Q: A lone histidine sits among the mostly charged and polar residues of a helical site on a DUF2383 domain-containing protein from Halomonadaceae. How does this antibody Fv meet it?

Target: MNRPVNDKNFDMVSTLYHASQGVQLSQQFSQDAKEKSDQDAQAFFDRVAQHYEDIADEARKLLKQTL

Starting Fv: VH: EVQLAESGGGLVQPGGSLRLSCAASGFTLSENNMHWVRQVTGNGLEWVSTISHTGETAYSDSVKGRFTVSRENAKNALFLQINGLRAGDTAVYYCARVRSPTAIPLRLWGRGTLVTVSS VL: DIQMTQSPSSLSASLGDRVTITCRASQTIVSYLNWYQQKPGKAPKLLIYGADSLKIGVPSRFSGSGSGTDFTLTISSLQPEDFATYYCQQAFDGLVLTFGQGTRLEIK

The predicted pose of the binder on its target:
Amino acid sequence: MNRPVNDKNFDMVSTLYHASQGVQLSQQFSQDAKEKSDQDAQAFFDRVAQHYEDIADEARKLLKQTL
Amino acid sequence: EVQLAESGGGLVQPGGSLRLSCAASGFTLSENNMHWVRQVTGNGLEWVSTISHTGETAYSDSVKGRFTVSRENAKNALFLQINGLRAGDTAVYYCARVRSPTAIPLRLWGRGTLVTVSS
Amino acid sequence: DIQMTQSPSSLSASLGDRVTITCRASQTIVSYLNWYQQKPGKAPKLLIYGADSLKIGVPSRFSGSGSGTDFTLTISSLQPEDFATYYCQQAFDGLVLTFGQGTRLEIK
Repeated sequence: MNRPVNDKNFDMVSTLYHASQGVQLSQQFSQDAKEKSDQDAQAFFDRVAQHYEDIADEARKLLKQTL
Repeated sequence: EVQLAESGGGLVQPGGSLRLSCAASGFTLSENNMHWVRQVTGNGLEWVSTISHTGETAYSDSVKGRFTVSRENAKNALFLQINGLRAGDTAVYYCARVRSPTAIPLRLWGRGTLVTVSS
Repeated sequence: DIQMTQSPSSLSASLGDRVTITCRASQTIVSYLNWYQQKPGKAPKLLIYGADSLKIGVPSRFSGSGSGTDFTLTISSLQPEDFATYYCQQAFDGLVLTFGQGTRLEIK
């Protein structure tokens, strides 16, 4: 069924995908907070984007070892 | 495979010029905020210049009017033209990337290129 | 420009010690404060972003705290590999960055 990604790598590819989407969403949420002049929320969403970026980077590194 | 590599450093006389280059591989340079940071021998890190993903530039007061940051998207490269060089500009020059376009940490750094201004 | 004042400029400590390094911004930077570690001959390495968020892979003995203008990096039990120079860096303005002067952590 899922021929482009074997079962062994599926969880890691899924994690990479969702973290990458998390970066984009968090950046939008940060911009939304900025437009409302809510500095605390803006800083929070910038940090959330960085957490997702960390996760994505680590997942990519682990996938590179098995692909 | 995601890497930055600086080049173009060397020995130069006071008042001289150099063009520093930073080649990016494994990512599209123009989609990122890119920075130049230098480290003067025996001193700490000093931010030098920024070019944002939208092309907006900024310079530290110590280099304004003498340094120009640019990028060339076809070459996936960042450049720093450094003019009017002084002894105080002697340093290792790093390029660095912020992956997110918002005010975020410098996660990726090159190995640096040494600029030496003779006295 | 936002000025970052880091103290102490140098610090001698023994293995196992708790070490605290401080960083003060000249105006509020909310929590846009990053910490880097640099060993001789190497580029800086990110430790902490957003004042208190530990980068994945950095040992849990490192921690950050603070908001507004006053920030702290703590190493709870100093290890041999922790002897390095540490820098804080404000990221409040994504175009104009500034670093603290650095803290050299040396073995006693």

A: Every structure and binding outcome here is a computational prediction, not a measurement. Numbering is sequential along each chain; antibody residues are marked VH or VL, and unmarked ones are the target's.

That histidine, His51, hydrogen-bonds to VL Tyr49 and VL Ser53. Nearby, VL Tyr32 meets Asp46, while VH Arg99 and VH Arg107 in CDR-H3 pair with acidic side chains. Each trial is compared with the working design, the best so far.

Q: What does VH Arg99Asn/VL Tyr32Lys do?

A: It is a predicted loss. The arginine forms salt bridges with Glu53 and Asp57, and the CDR-L1 tyrosine rests against Ala43 and hydrogen-bonds to Asp46. The variant cannot be placed reliably, and either mutation could be responsible.

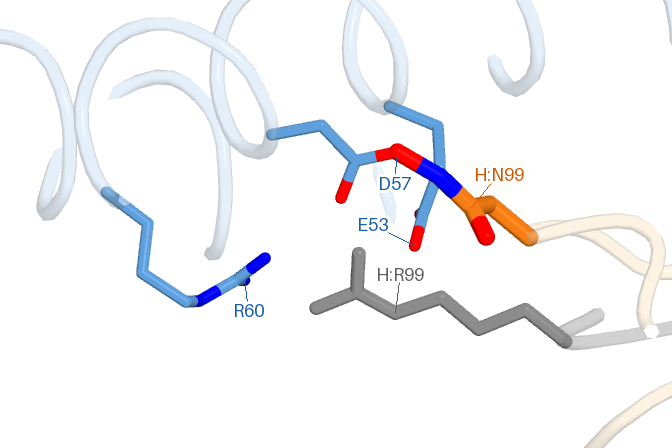
VH Arg99Asn is shown with the old side chain gray, the new one orange, and target Glu53, Asp57 and Arg60 blue. In every panel, a dashed line is a polar contact in that particular model; the text follows the consensus of the predictions, so the two can differ.

Q: And VL Tyr32Ala/Ser53Asn?

A: The calculation strongly disfavors it. Alanine removes the ring and hydroxyl that meet Asp46, while asparagine alters a CDR-L2 partner of His51. No dependable pose emerges to show new contacts.

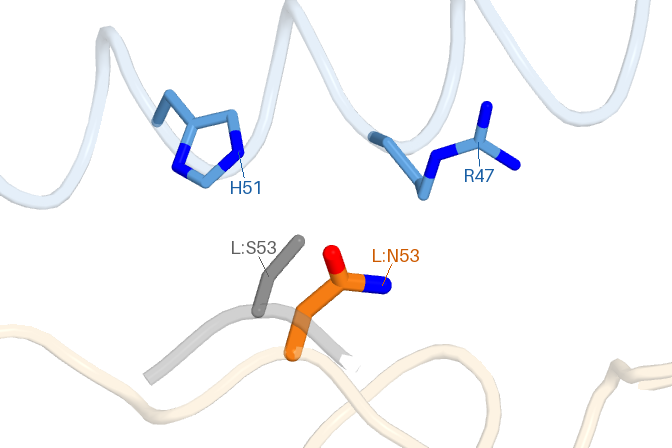
VL Ser53Asn appears beside target Arg47 and His51.

Q: What about VH Arg107Leu/VL Tyr49Val?

A: This is predicted to diminish binding. The arginine hydrogen-bonds to Gln50 and pairs with Asp54; the framework tyrosine lies across Gln50, His51 and Asp54, hydrogen-bonding to the latter two. Aliphatic side chains cannot supply those bonds, though the new arrangement is uncertain.

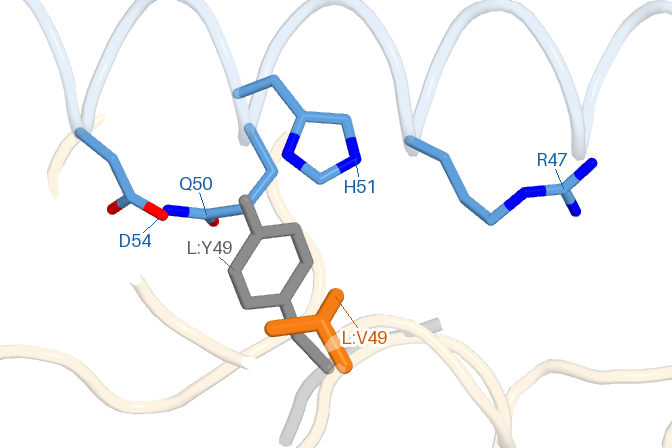
VL Tyr49Val is drawn with target Arg47, Gln50, His51 and Asp54.

Q: And VH Arg107Ser/VL Tyr49His at the same positions?

A: That brings a large predicted loss, with no reliable pose. Both replacements are polar but shorter, suggesting that polarity alone cannot replace the original reach toward Gln50 and Asp54.

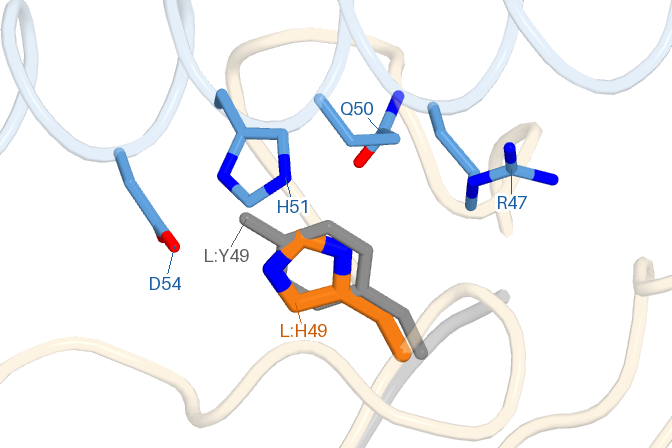
VL Tyr49His is laid onto the earlier pose near target Arg47, Gln50, His51 and Asp54.

Q: How does VL Gly50Leu/Ser53Glu fare?

A: It is less likely to bind, by the model. The CDR-L2 glycine grazes Arg47, so leucine may crowd that spot, while glutamate may disturb the serine's bond to His51. The geometry is too uncertain to tell.

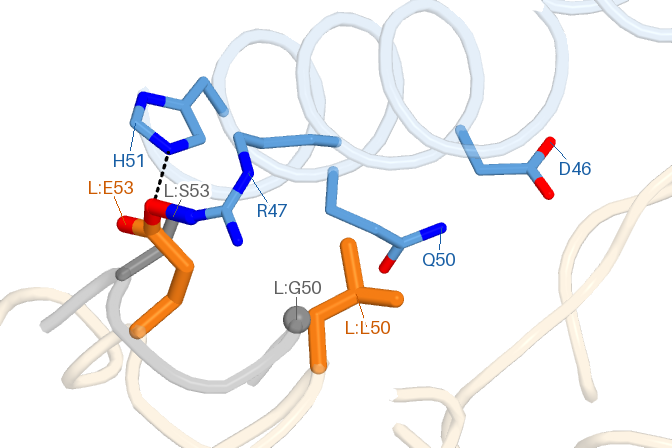
VL Gly50Leu/Ser53Glu appears with target Asp46, Arg47, Gln50 and His51.

Q: What comes of VH Ile104Gln/VL Asp52Asn?

A: A predicted gain, and both mutations enter the working design. In CDR-H3, glutamine only brushes Gln50, where isoleucine packs. In CDR-L2, both old and new residues skim Arg47, and VL Tyr49 now leans on that arginine. Glutamine may suit these polar surroundings, but the contacts offer no clear explanation.

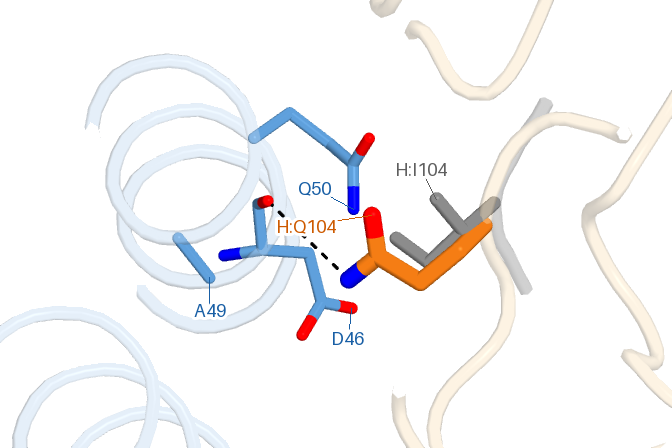
VH Ile104Gln is shown near target Asp46, Ala49 and Gln50.

Q: What about VL Val30Gln/Ser53Gln?

A: It is predicted to be harmful. VL Gln53 keeps the His51 bond but lacks the serine's packing against Arg47, and VL Gln30 in CDR-L1 hardly reaches Gln39, where valine packs. VL Tyr49 also leaves Arg47, and VL Tyr32 loses a bond to Ala43's backbone. New packing of VH Arg107 against Asp54 apparently cannot compensate.

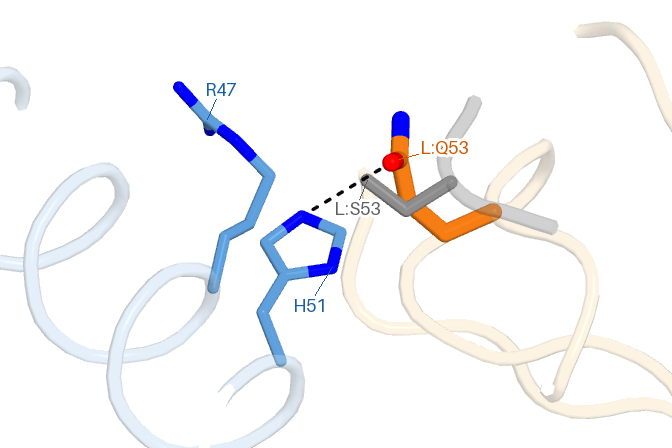
VL Ser53Gln sits beside target Arg47 and His51.

Q: And VL Asn52Gln/Ser53Gln?

A: The predicted loss is large. The His51 bond again survives, but both mutated positions and VL Tyr49 lose contact with Arg47, and VH Arg99 loses its Glu53 salt bridge. Longer side chains may fit this part of CDR-L2 poorly.

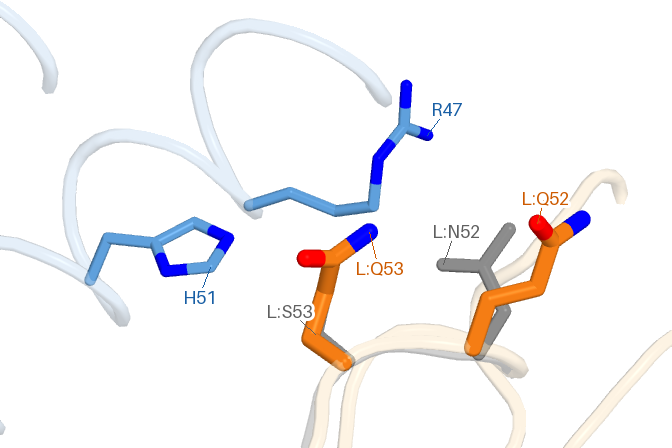
VL Asn52Gln/Ser53Gln is drawn with target Arg47 and His51.

Q: What does VL Ser31Ile/Ala91Ser do?

A: It is predicted to boost binding, and both mutations are kept. In CDR-L1, isoleucine packs against Arg47, which serine only grazes, plausibly using the arginine's nonpolar stem. VL position 91, in CDR-L3, has no lasting contact either way.

Elsewhere, VH Ala103's backbone bonds to Gln50, and VH Gln104 to Ala49's backbone. VH Arg107 trades its Asp54 salt bridge for packing and loses one Gln50 bond, while VL Val30 leaves Gln39. Neither mutation can take sole credit.

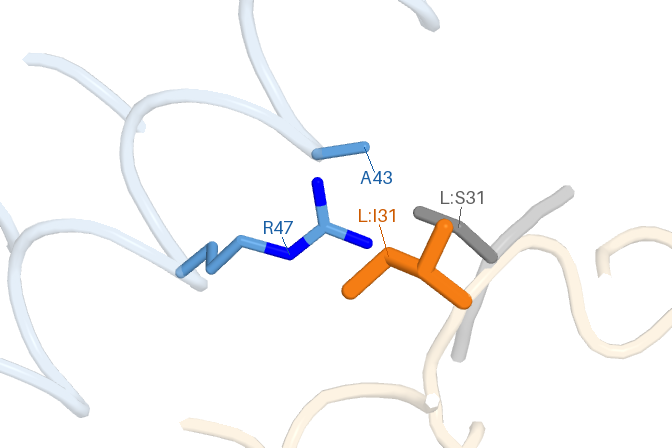
VL Ser31Ile appears near target Ala43 and Arg47.

Q: How about VH Arg99Gly/Arg107Lys?

A: By the model, it is far less likely to bind. Between them, the arginines engage Glu53, Asp54 and Gln50's backbone. Neither replacement holds a steady contact, even though lysine keeps the charge, and the pose changes.

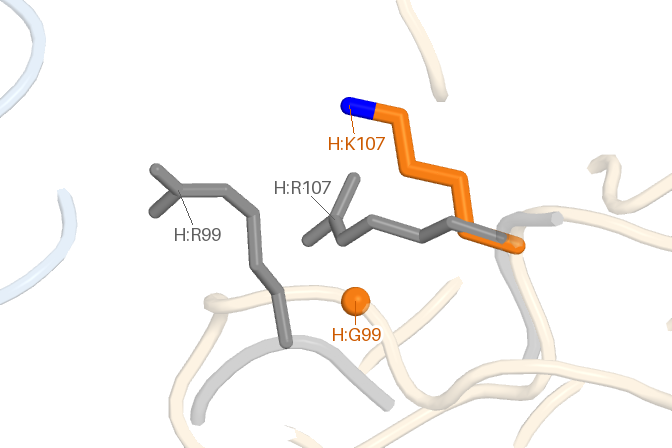
VH Arg99Gly/Arg107Lys is shown with the old binder laid onto the new pose.

Q: And VH Thr102Gln/VL Ile31Leu?

A: It is strongly disfavored by the calculation. The CDR-H3 glutamine meets Gln27 as threonine does, leucine still lies against Arg47, and VH Arg107 regains its Asp54 salt bridge. These contacts leave the result unexplained.

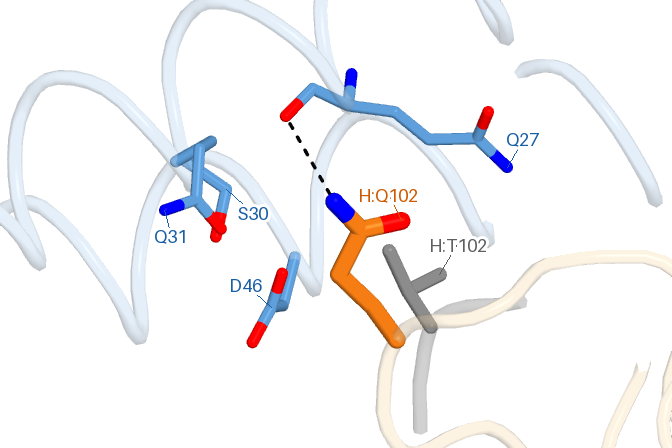
VH Thr102Gln is drawn among target Gln27, Ser30, Gln31 and Asp46.

Q: What follows from VL Tyr49Thr/Lys55Gln?

A: A large predicted loss, without a trustworthy pose. Glutamine removes a CDR-L2 positive charge near Lys61, which might ease repulsion, but threonine is probably too small to span Gln50, His51 and Asp54 as tyrosine does.

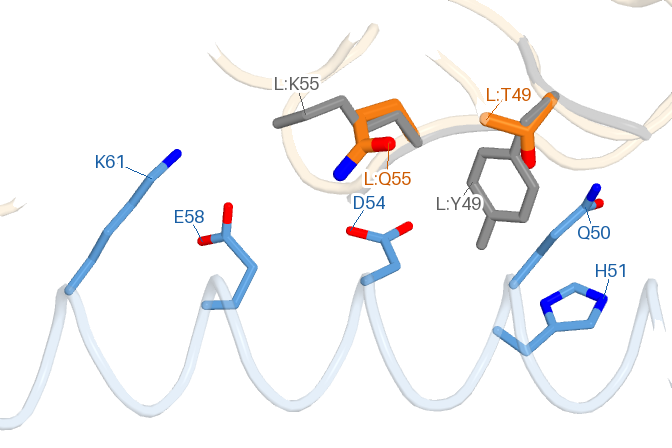
VL Tyr49Thr/Lys55Gln is laid onto the earlier pose beside target Gln50, His51, Asp54, Glu58 and Lys61.

Q: How does VH Ala103Pro/VL Phe92Tyr fare?

A: The pair is predicted to be helpful and joins the working design. Proline keeps the backbone bond to Gln50, adds packing against Asp46 and may stiffen CDR-H3. Neither aromatic residue in CDR-L3 steadily touches the target, though an indirect contribution remains possible.

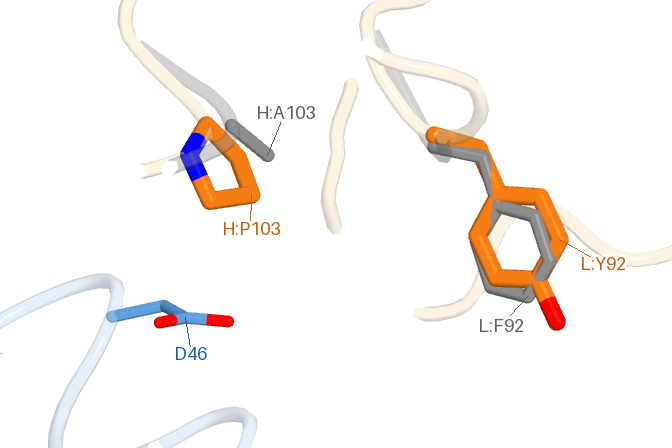
VH Ala103Pro/VL Phe92Tyr appears with target Asp46.

Q: What about VL Tyr32Gln/Lys55Arg?

A: It is predicted to diminish binding sharply, and the variant has no reliable placement. Arginine retains the charge that pairs lysine with Glu58, so losing the tyrosine at Asp46 seems the likelier cause.

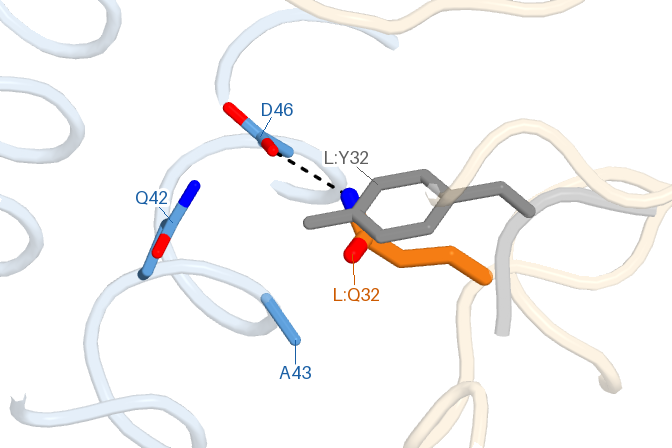
VL Tyr32Gln is shown near target Gln42, Ala43 and Asp46.

Q: And VL Ile31Val/Tyr49Asp?

A: The calculation strongly disfavors it. Valine offers Arg47 less surface, and aspartate replaces the ring with a negative charge that could repel Asp54. With the pose unresolved, both explanations are inferences.

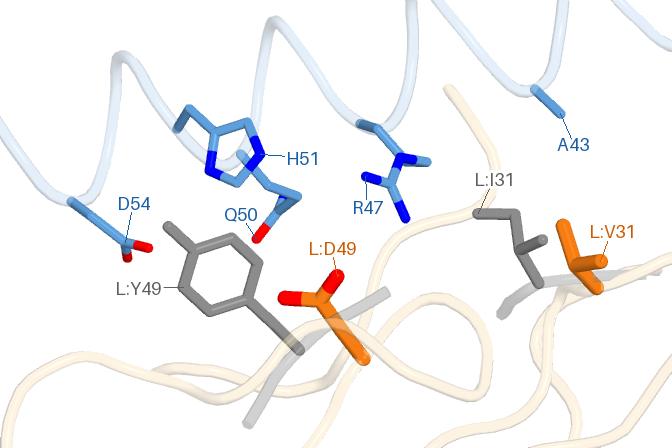
VL Ile31Val/Tyr49Asp is drawn with target Ala43, Arg47, Gln50, His51 and Asp54.

Q: What does VL Ile31Pro/Tyr32Ile do?

A: It is predicted to be very harmful. Proline meets Ala43 instead of Arg47, and the new isoleucine merely brushes Gln50, giving up the tyrosine's hold on Asp46. Hydrogen bonds from VL Gly50 to Gln50 and VL Ser53 to His51 also disappear, although VH Arg107 recovers its Asp54 salt bridge.

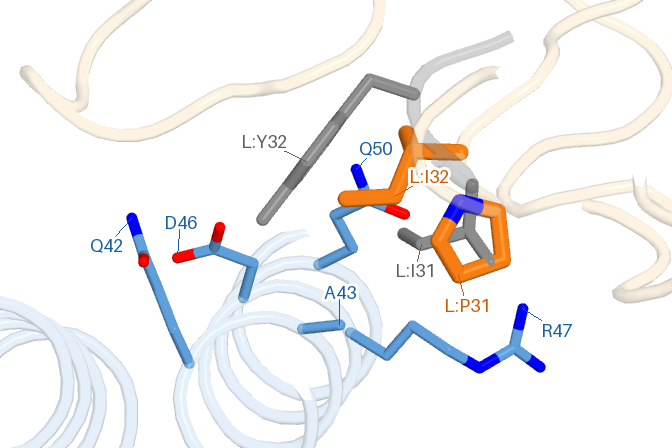
VL Ile31Pro/Tyr32Ile appears among target Gln42, Ala43, Asp46, Arg47 and Gln50.

Q: How about VL Asn52Arg/Leu54Ile?

A: It is predicted to be harmless but no better, so the working design stays. Arginine exchanges asparagine's hydrogen bond to Arg47 for packing, perhaps offset by their like charges. At VL position 54 in CDR-L2, either side chain only grazes Asp54.

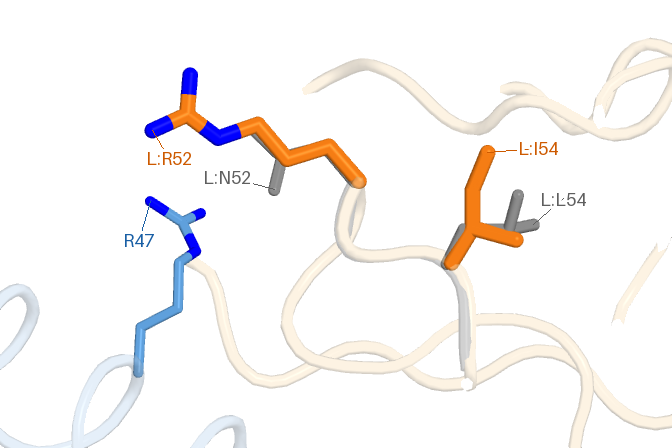
VL Asn52Arg/Leu54Ile is shown beside target Arg47.

Q: Which design is best overall?

A: The one carrying VH Ala103Pro/Ile104Gln and VL Ser31Ile/Asp52Asn/Ala91Ser/Phe92Tyr. It shows a large predicted gain over the start, with moderate confidence in its interface.

Its sequence is: VH: EVQLAESGGGLVQPGGSLRLSCAASGFTLSENNMHWVRQVTGNGLEWVSTISHTGETAYSDSVKGRFTVSRENAKNALFLQINGLRAGDTAVYYCARVRSPTPQPLRLWGRGTLVTVSS VL: DIQMTQSPSSLSASLGDRVTITCRASQTIVIYLNWYQQKPGKAPKLLIYGANSLKIGVPSRFSGSGSGTDFTLTISSLQPEDFATYYCQQSYDGLVLTFGQGTRLEIK

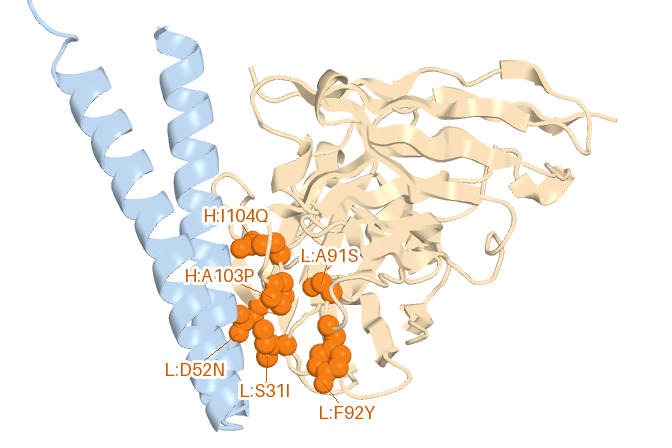
The final complex shows the target in pale blue, the binder in pale orange, and side chains changed from the start as orange spheres.

Q: What does this target want from a binder?

A: The predictions favor tyrosines that both pack and hydrogen-bond: VL Tyr49 across Gln50, His51 and Asp54, and VL Tyr32 at Asp46. They favor long, positive side chains, VH Arg99 and VH Arg107, along acidic Glu53 and Asp54. Around Arg47 and His51, they prefer nonpolar VL Ile31 beside small, hydrogen-bonding VL Gly50 and VL Ser53. Rigid VH Pro103 and polar VH Gln104 cover Asp46, Ala49 and Gln50.

The calculation disfavors variants that replace those tyrosines or arginines or enlarge VL positions 50 and 53, and one extra salt bridge does not ensure a predicted gain. Because the mutations all come in pairs, each single-position preference remains an inference.